The starting design is an antibody Fv that sits against a mostly helical face of a cytoplasmic protein from Paraburkholderia, touching it with both the heavy chain (HC) and the light chain (LC).

Target sequence: MIKDKALALEVCNRMLKINGSLDEAIVFVQAHCSAEELDIFKQAMGEVMYMVFEQALIPIYKQHPDLVPEGQRVSGITD

Starting design: VH: QVQLVQSGAEVKKPGASVKVSCKAFGYTFTDFKIHWVRQAPGQGLEWVGWISPSTGVTNYAQKFQGRVTMTRDTSISTAYMELSRLRSDDTAVYYCARGFFSFWFLDIWGQGTMVTVSS VL: DIQMTQSPSSVSASVGDRVTIACRASESVKHFLNWYQQRPGKAPQLLIYAAKNLESGVPSRFSGSGSGTDFTLTINSLQPEDFATYYCQQDSGAEDTFGGGTKLEIK

Predicted complex (target, then binder):
């Protein structure tokens, strides 16, 4: 997906920051909205965050397995 | 090395409160959520809630709403869980655990703190 | 909140056996289902996240499958160190919930 390893790392860092910002929105909804609104919003944003993992991070990890964060295991990529 | 270290065992009377601490080592404390999970003797795992260390925002299981308070002190990378109006069925091991997001799996667990509530 | 039902509650098996543990959610949790292993007297340890992904250091004899409401954990060649209790956990809803656990005993 991204051939150059240094650029691939930077893209991974940017994707993780995007997921971090989505999680901050979930935290905001928890703090200010109803439990019903939180349940709906968290489930919706969880799907978006999982798609970032599957569509952006996994393809990069397949090309650069040593970028997988320490303590994580990704099926079919790390042994 | 990444780890969570909890305070020692507590023995309490019914009606008292307990406050368990969880100190983080080896990672940026404010980047992760801290969850609390308890386990009564011979029983399964029960989720209590989470705290965001960066914001102080909490989410408690409905069962514990009104009796649990989760706090943190970011200057010493420590999370706390306080449970009030204790009763005998609160006797359990209380674990803290690290989650990267508010909903993502718990990858690092503390050693557990035994809280015994007896007359 | 979402109820998680594990079956069986306990199982006895021999070294080398294949063991399958089931977890059912009361409503769809999509792929937001994790598995934990707890050895006697120890804290739980993450085994599998997002239904199928092995955590670092988890042996390849462990596998997870399923989505929606029905999930399985499979151990393909049971080893003596696999004696433990296994818990599923959903993290889809506003509250996390665990299954009741499955105790695995080695004959």
């Amino acid at each position: 997906m991204i051939k150059d390893k240094a650029l691939a790392l930077e893209v991974c860092n940017r994707m993780l920051k995007i997921n971090g910002s989505l999680d901050e929105a979930i935290v905001f909804v928890q703090a200010h909205c109803s439990a019903e609104e939180l349940d709906i919003f968290k489930q919706a944003m969880g799907e978006v965050m999982y798609m970032v993992f599957e569509q952006a991070l996994i393809p990069i990890y397949k090309q650069h397995p040593d970028l997988v964060p320490e303590g994580q295991r990704v099926s079919g990529i790390t042994d | 090395q990444v780890q969570l270290v909890q305070s020692g065992a507590e023995v309490k009377k019914p009606g008292a409160s307990v406050k368990v601490s969880c100190k983080a080592f080896g990672y940026t404390f404010t980047d992760f959520k801290i969850h609390w999970v308890r386990q009564a003797p011979g029983q399964g795992l029960e989720w209590v809630g989470w705290i965001s260390p960066s914001t102080g925002v909490t989410n408690y299981a409905q069962k514990f709403q009104g009796r649990v308070t989760m706090t943190r002190d970011t200057s010493i990378s420590t999370a706390y869980m306080e449970l009030s109006r204790l009763r005998s069925d609160d006797t359990a091991v209380y674990y803290c655990a690290r989650g990267f997001f508010s909903f993502w799996f718990l990858d690092i667990w503390g050693q557990g703190t035994m809280v015994t509530v007896s007359s | 909140d979402i109820q998680m039902t594990q079956s069986p509650s306990s199982v006895s098996a021999s070294v080398g056996d294949r063991v399958t543990i089931a977890c059912r959610a009361s409503e769809s949790v999509k792929h937001f289902l994790n598995w934990y292993q707890q050895r006697p007297g120890k804290a739980p340890q993450l085994l599998i996240y997002a239904a199928k992904n092995l955590e670092s250091g988890v042996p390849s004899r462990f596998s997870g499958s399923g989505s929606g409401t029905d999930f399985t954990l499979t151990i393909n060649s049971l080893q003596p160190e696999d004696f433990a209790t296994y818990y599923c956990q959903q993290d889809s809803g506003a509250e996390d919930t665990f299954g009741g656990g499955t105790k695995l005993e080695i004959k």

Residues are numbered sequentially along each chain. CDR-H3 lays aromatic side chains on the target's helices, HC Lys33 forms a salt bridge with target Asp23, and CDR-H2 covers target Val27 and Gln30. The LC loops run along the target from Asp39 to Tyr50 and reach its Arg73. All structures and outcomes here are computed, with each verdict coming from a model's assessment of the predicted interface and none from an experiment.

## Variant 1: LC Asn53

Q: LC Asn53, in CDR-L2, only grazes target Tyr50. What does Asn53 to Tyr do?

A: Predicted affinity is higher. The tyrosine hydrogen bonds to target Glu54, probably because it spans a gap that asparagine cannot. This variant becomes the current lead.

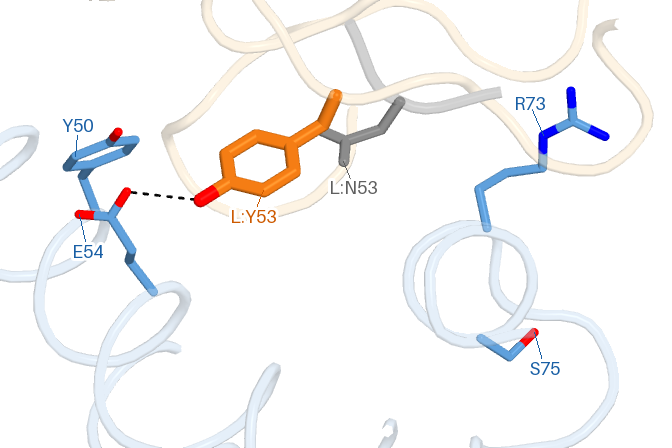
LC Asn53 (gray) to Tyr (orange), with target Tyr50, Glu54, Arg73 and Ser75 in blue. Throughout, dashed lines are the polar contacts of just the one model drawn; the discussion ignores those that don't recur across predictions.

## Variant 2: HC Phe103

Q: In the current lead, HC Phe103 of CDR-H3 rests against target Met49 and Tyr50. How does Phe103 to Leu fare?

A: The replacement is predicted to be tolerated. Leucine leans on target Phe53 instead, apparently trading one hydrophobic contact for another. The current lead stays.

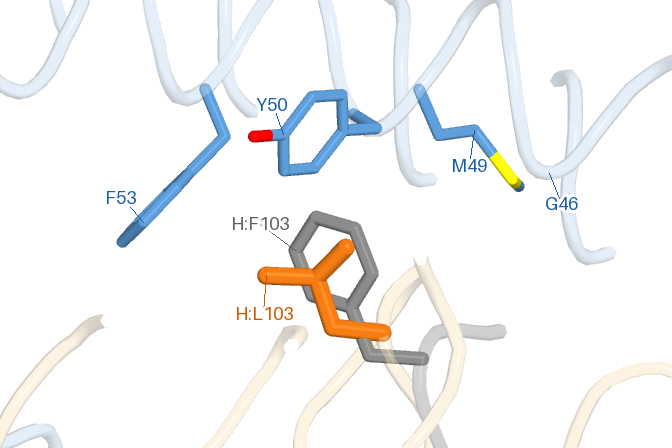
HC Phe103 to Leu, with target Met49, Tyr50 and Phe53.

## Variant 3: HC Ser52

Q: HC Ser52, in CDR-H2, brushes target Val27. What follows from Ser52 to Tyr?

A: Predicted affinity is about the same. The ring only skims target Asp23 and Glu24, which may be too little to matter, even with HC Trp104 newly meeting target Gly46. Serine stays.

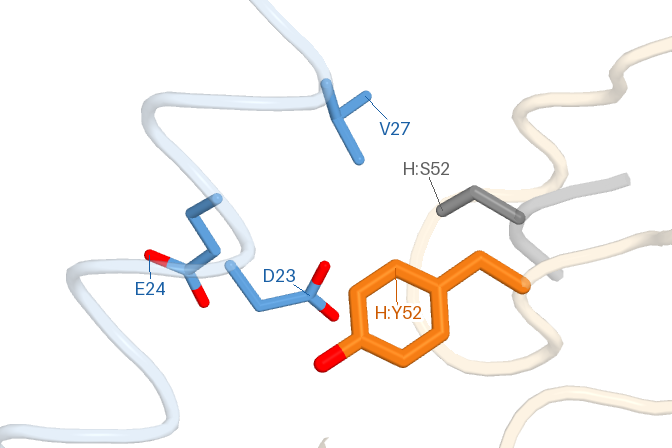
HC Ser52 to Tyr, with target Asp23, Glu24 and Val27.

## Variant 4: LC Gly93

Q: LC Gly93, in CDR-L3, makes a backbone hydrogen bond to target Lys42. Does Gly93 to Ser matter?

A: By the model, the variant is about as likely to bind. Serine keeps the same bond, as suits a contact that needs no side chain. The replacement is not carried forward.

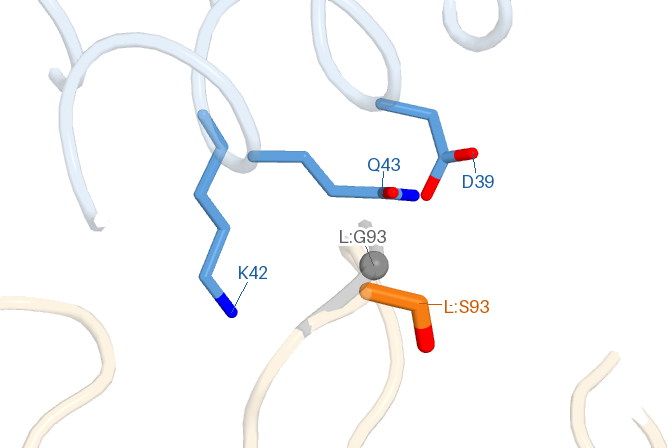
LC Gly93 to Ser, with target Asp39, Lys42 and Gln43.

## Variant 5: HC Arg98

Q: HC Arg98, at the base of CDR-H3, hydrogen bonds to the backbone of target Gly71. What about Arg98 to Leu?

A: The variant is predicted to bind more weakly and is set aside. Leucine finds no lasting contact, and HC Phe100 leaves target Gln72. Besides supplying a hydrogen bond, arginine may help hold CDR-H3 in shape.

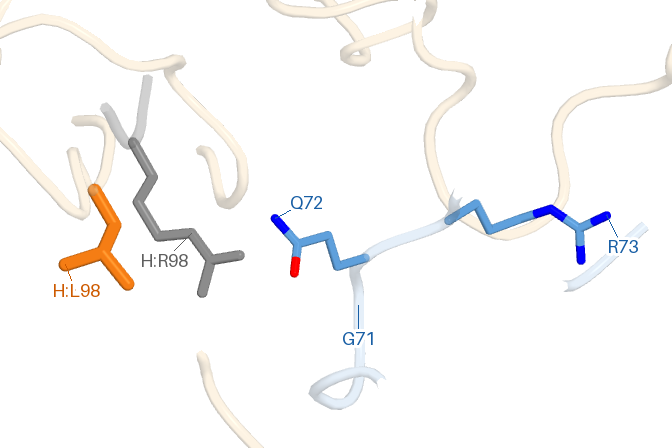
HC Arg98 to Leu, with target Gly71, Gln72 and Arg73.

## Variant 6: LC Asp91

Q: LC Asp91, in CDR-L3, has a backbone hydrogen bond to target Lys42. What is the effect of Asp91 to Tyr?

A: It is predicted to be damaging, so aspartate stays. Tyrosine loses the bond and hardly meets that lysine, while LC Phe32 parts from target Tyr50 and LC Ala94 from target Leu38. The bulky ring probably displaces its neighbours.

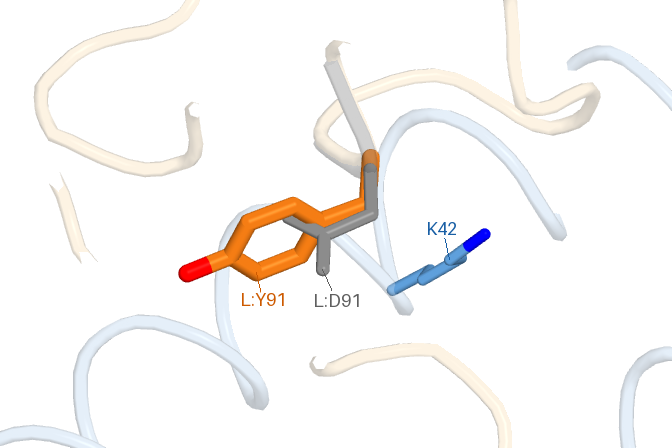
LC Asp91 to Tyr, with target Lys42.

## Variant 7: LC Glu55

Q: LC Glu55, in CDR-L2, lies against target Arg73 in a salt bridge. How does Glu55 to Asp compare?

A: Predicted affinity is essentially unchanged. The shorter acid loses the bridge and just reaches target Gly71 and Arg73. A new hydrogen bond from HC Trp104 to target Asp23 may compensate, or the bridge may be worth little. Glutamate stays.

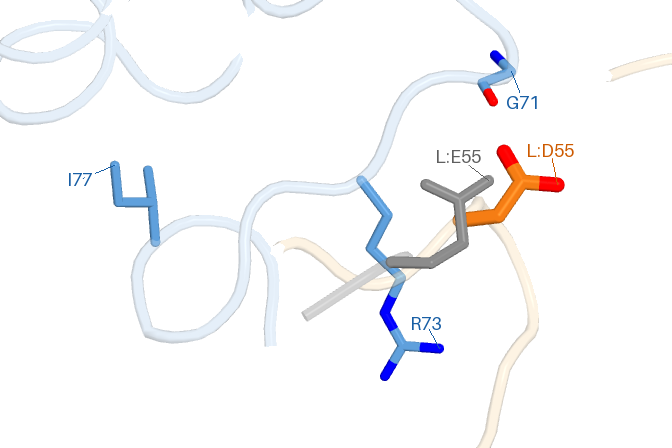
LC Glu55 to Asp, with target Gly71, Arg73 and Ile77.

## Variant 8: LC Ala94

Q: LC Ala94, in CDR-L3, nestles against target Leu38 and Asp39, with a backbone hydrogen bond to the latter. What does Ala94 to Tyr do?

A: The variant is less likely to bind, by the model, and is dropped. Tyrosine contacts target Ala35 and Leu38 but loses the bond. LC Phe32 comes away from target Glu47 and Tyr50, and the HC both gains and loses contacts, suggesting that the ring shifts the whole Fv.

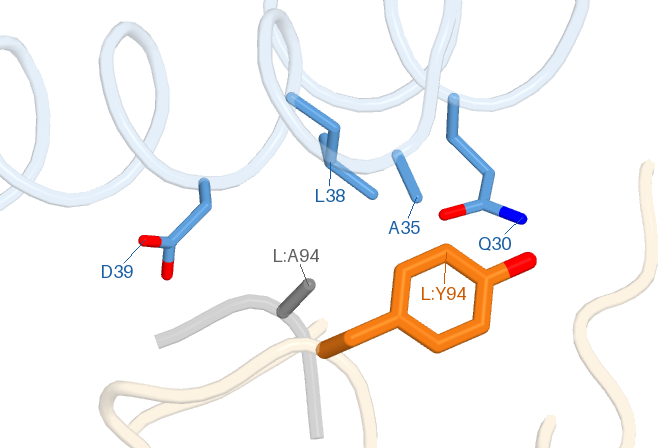
LC Ala94 to Tyr, with target Ala35, Leu38 and Asp39.

## Variant 9: LC Ser56

Q: LC Ser56, in CDR-L2, makes glancing contact with target Arg73. What comes of Ser56 to Asn?

A: The variant is predicted to bind about as tightly. Asparagine only brushes target Gly76 and Ile77, so the position seems peripheral. The current lead stays.

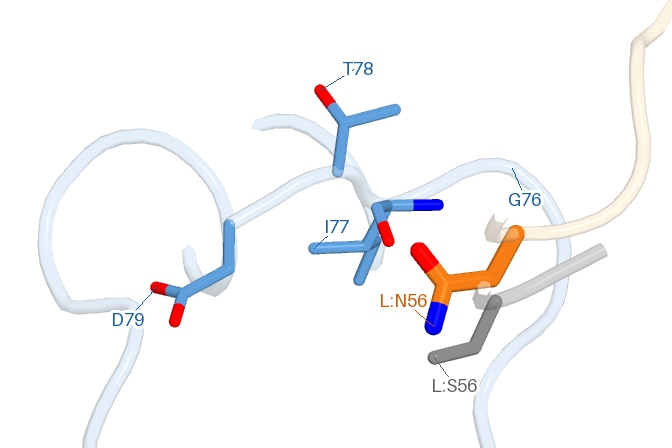
LC Ser56 to Asn, with target Gly76 and Ile77.

## Variant 10: LC Ala94

Q: LC Ala94 still touches target Leu38 and bonds through its backbone to target Asp39. How does Ala94 to Ser fare?

A: It is predicted to be tolerated. Serine keeps both interactions and adds a side-chain hydrogen bond to that aspartate, perhaps gaining only what it gives up in bonds to water. Alanine stays.

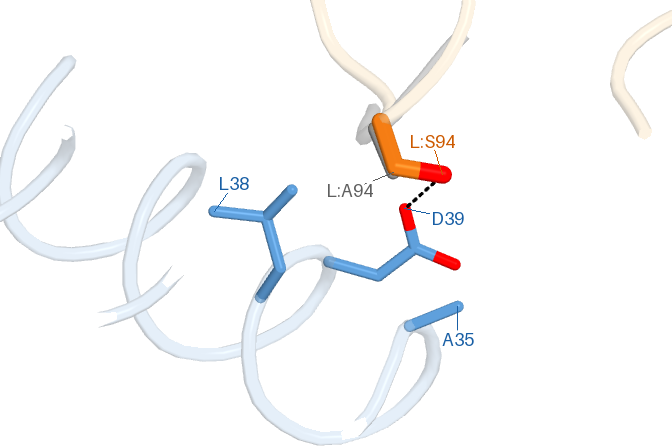
LC Ala94 to Ser, with target Ala35, Leu38 and Asp39.

## Variant 11: HC Phe100

Q: HC Phe100, in CDR-H3, rests on target Gln72. What follows from Phe100 to Thr?

A: The variant is predicted to bind more tightly and becomes the current lead. Threonine has no stable target contact, but hydrogen bonds appear from HC Ser102 to target Asn19 and from HC Trp104 to target Asp23, and HC Trp50 meets target Val27. Some contacts go, including the bond from HC Arg98 to target Gly71. The benefit is probably indirect, with the smaller residue letting CDR-H3 settle against the helices.

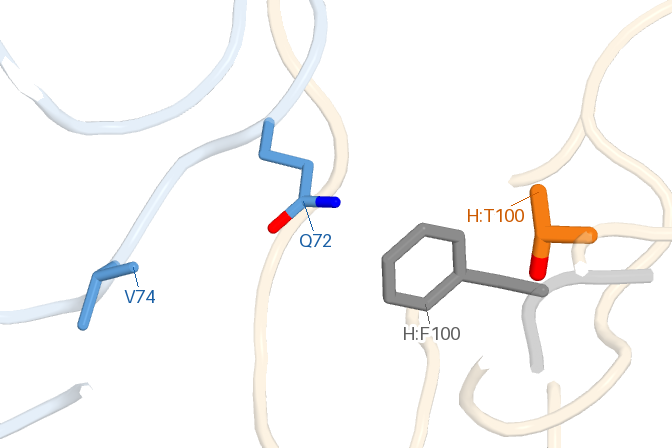
HC Phe100 to Thr, with target Gln72 and Val74.

## Variant 12: LC Ser56

Q: LC Ser56 now skims target Gly71, Gln72 and Arg73. Does Ser56 to Thr change anything?

A: Predicted affinity holds level. Threonine sits more closely on target Arg73, but contact at this edge seems to count for little. Serine stays.

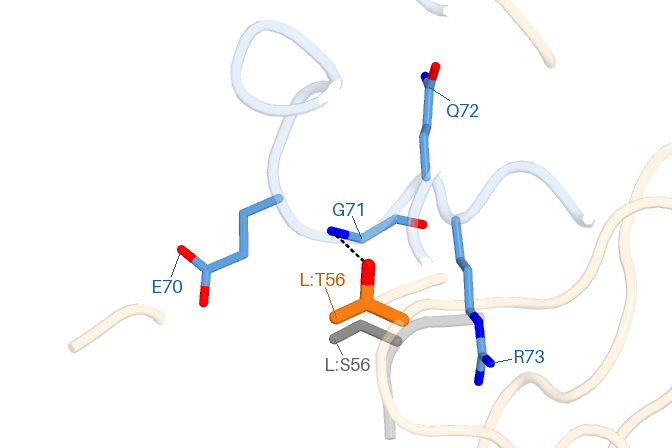
LC Ser56 to Thr, with target Gly71, Gln72 and Arg73.

## Variant 13: HC Trp104

Q: HC Trp104, in CDR-H3, now hydrogen bonds to target Asp23 and lies against target Ile26, Lys42, Gly46 and Met49. What about Trp104 to Ser?

A: Predicted affinity is far lower, and tryptophan stays. Serine retains only a faint touch on target Lys42, and new contacts elsewhere do not compensate. The indole probably fills a hollow between helices while donating a hydrogen bond, and serine is too small for either job here.

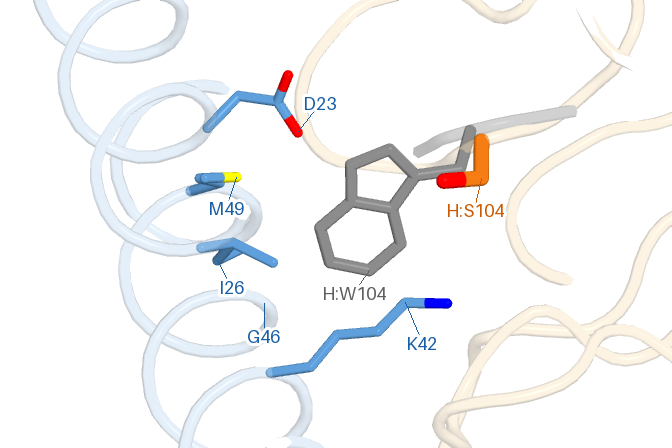
HC Trp104 to Ser, with target Asp23, Ile26, Lys42, Gly46 and Met49.

## Variant 14: HC Phe103

Q: With HC Thr100 in place, HC Phe103 contacts target Tyr50 and Phe53. How does Phe103 to Leu fare in this setting?

A: It is predicted to be advantageous and joins the current lead. Leucine keeps both contacts and adds target Met49. HC Ser102 gains a backbone hydrogen bond to target Asn19, LC Ala50 meets target Tyr50, and LC Lys52 forms a salt bridge with target Glu54, though LC Tyr49 loses its bond to target Arg73. The same replacement was neutral earlier, so leucine's fit likely depends on how the surrounding loop sits.

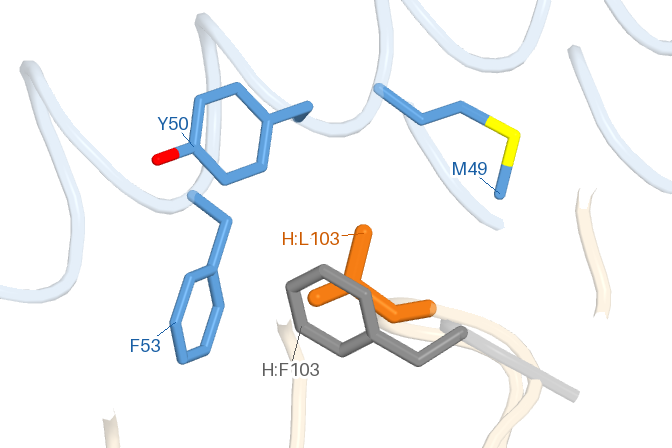
HC Phe103 to Leu, with target Met49, Tyr50 and Phe53.

## Variant 15: HC Ser52

Q: HC Ser52 now sits against target Val27. What does Ser52 to Tyr do here?

A: By the model, binding is about equally likely. Tyrosine touches target Val27 and hydrogen bonds to target Glu24, but HC Trp50 loses its contact with that valine, so the effects may cancel. Serine stays.

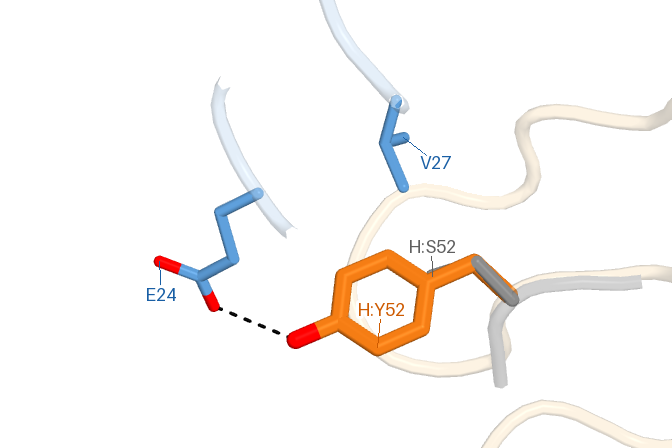
HC Ser52 to Tyr, with target Glu24 and Val27.

## Variant 16: LC Asp91

Q: LC Asp91 retains its backbone hydrogen bond to target Lys42. How does Asp91 to Ser compare?

A: Predicted affinity is higher, making this the current lead. Serine keeps the bond and LC Tyr53 gains contact with target Val74, while HC Ser102 loses its backbone bond to target Asn19 and LC Ala50 leaves target Tyr50. These contacts do not clearly explain the gain. A small neutral residue may fit more easily than an acid or a large ring.

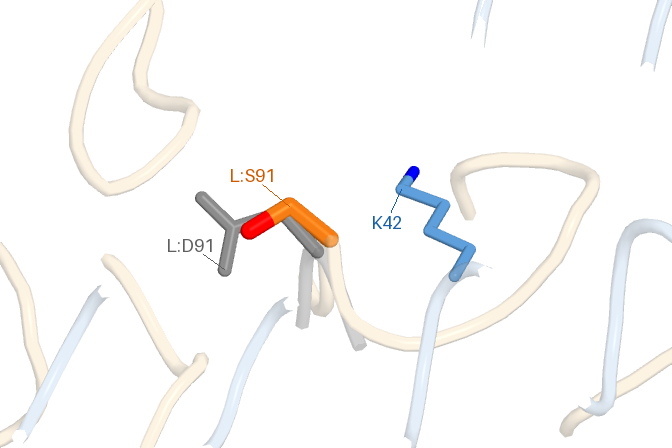
LC Asp91 to Ser, with target Lys42.

## What the target wants

The best design is variant 16, which combines LC Asn53 to Tyr, HC Phe100 to Thr, HC Phe103 to Leu and LC Asp91 to Ser. Its predicted affinity is far higher than the starting design's, and its interface is modelled with confidence.

Final design: VH: QVQLVQSGAEVKKPGASVKVSCKAFGYTFTDFKIHWVRQAPGQGLEWVGWISPSTGVTNYAQKFQGRVTMTRDTSISTAYMELSRLRSDDTAVYYCARGTFSLWFLDIWGQGTMVTVSS VL: DIQMTQSPSSVSASVGDRVTIACRASESVKHFLNWYQQRPGKAPQLLIYAAKYLESGVPSRFSGSGSGTDFTLTINSLQPEDFATYYCQQSSGAEDTFGGGTKLEIK

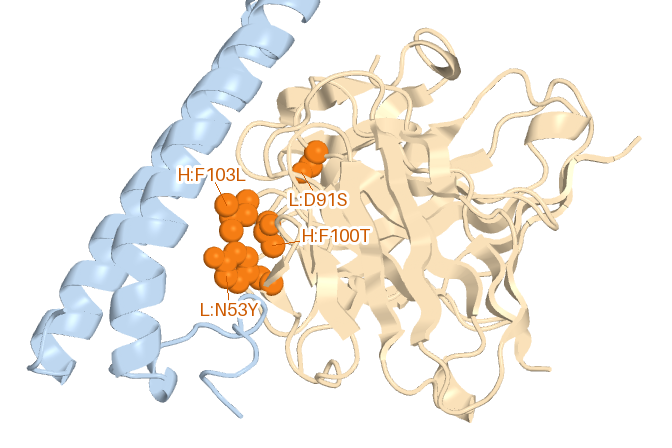
The final complex, with the target pale blue, the binder pale orange and the replaced side chains as orange spheres.

The predictions favor an interface centred on CDR-H3. HC 104 calls for tryptophan, reaching from target Asp23 to Met49, and HC 103 for a hydrophobic residue against target Met49, Tyr50 and Phe53, with leucine preferred once HC 100 is threonine. At LC 53, tyrosine bonds to target Glu54 and contacts target Phe53, Ile58 and Val74. Small residues at LC 91, 93 and 94 preserve backbone bonds to target Lys42 and Asp39. Salt bridges from HC Lys33, LC Lys30 and LC Asp96 to target Asp23, Glu47 and Lys42, respectively, are present but untested.

The predictions argue against serine at HC 104, leucine in place of HC Arg98, and bulky rings at LC 91 or 94. Extra contacts at HC 52 and LC 56 bring no predicted gain.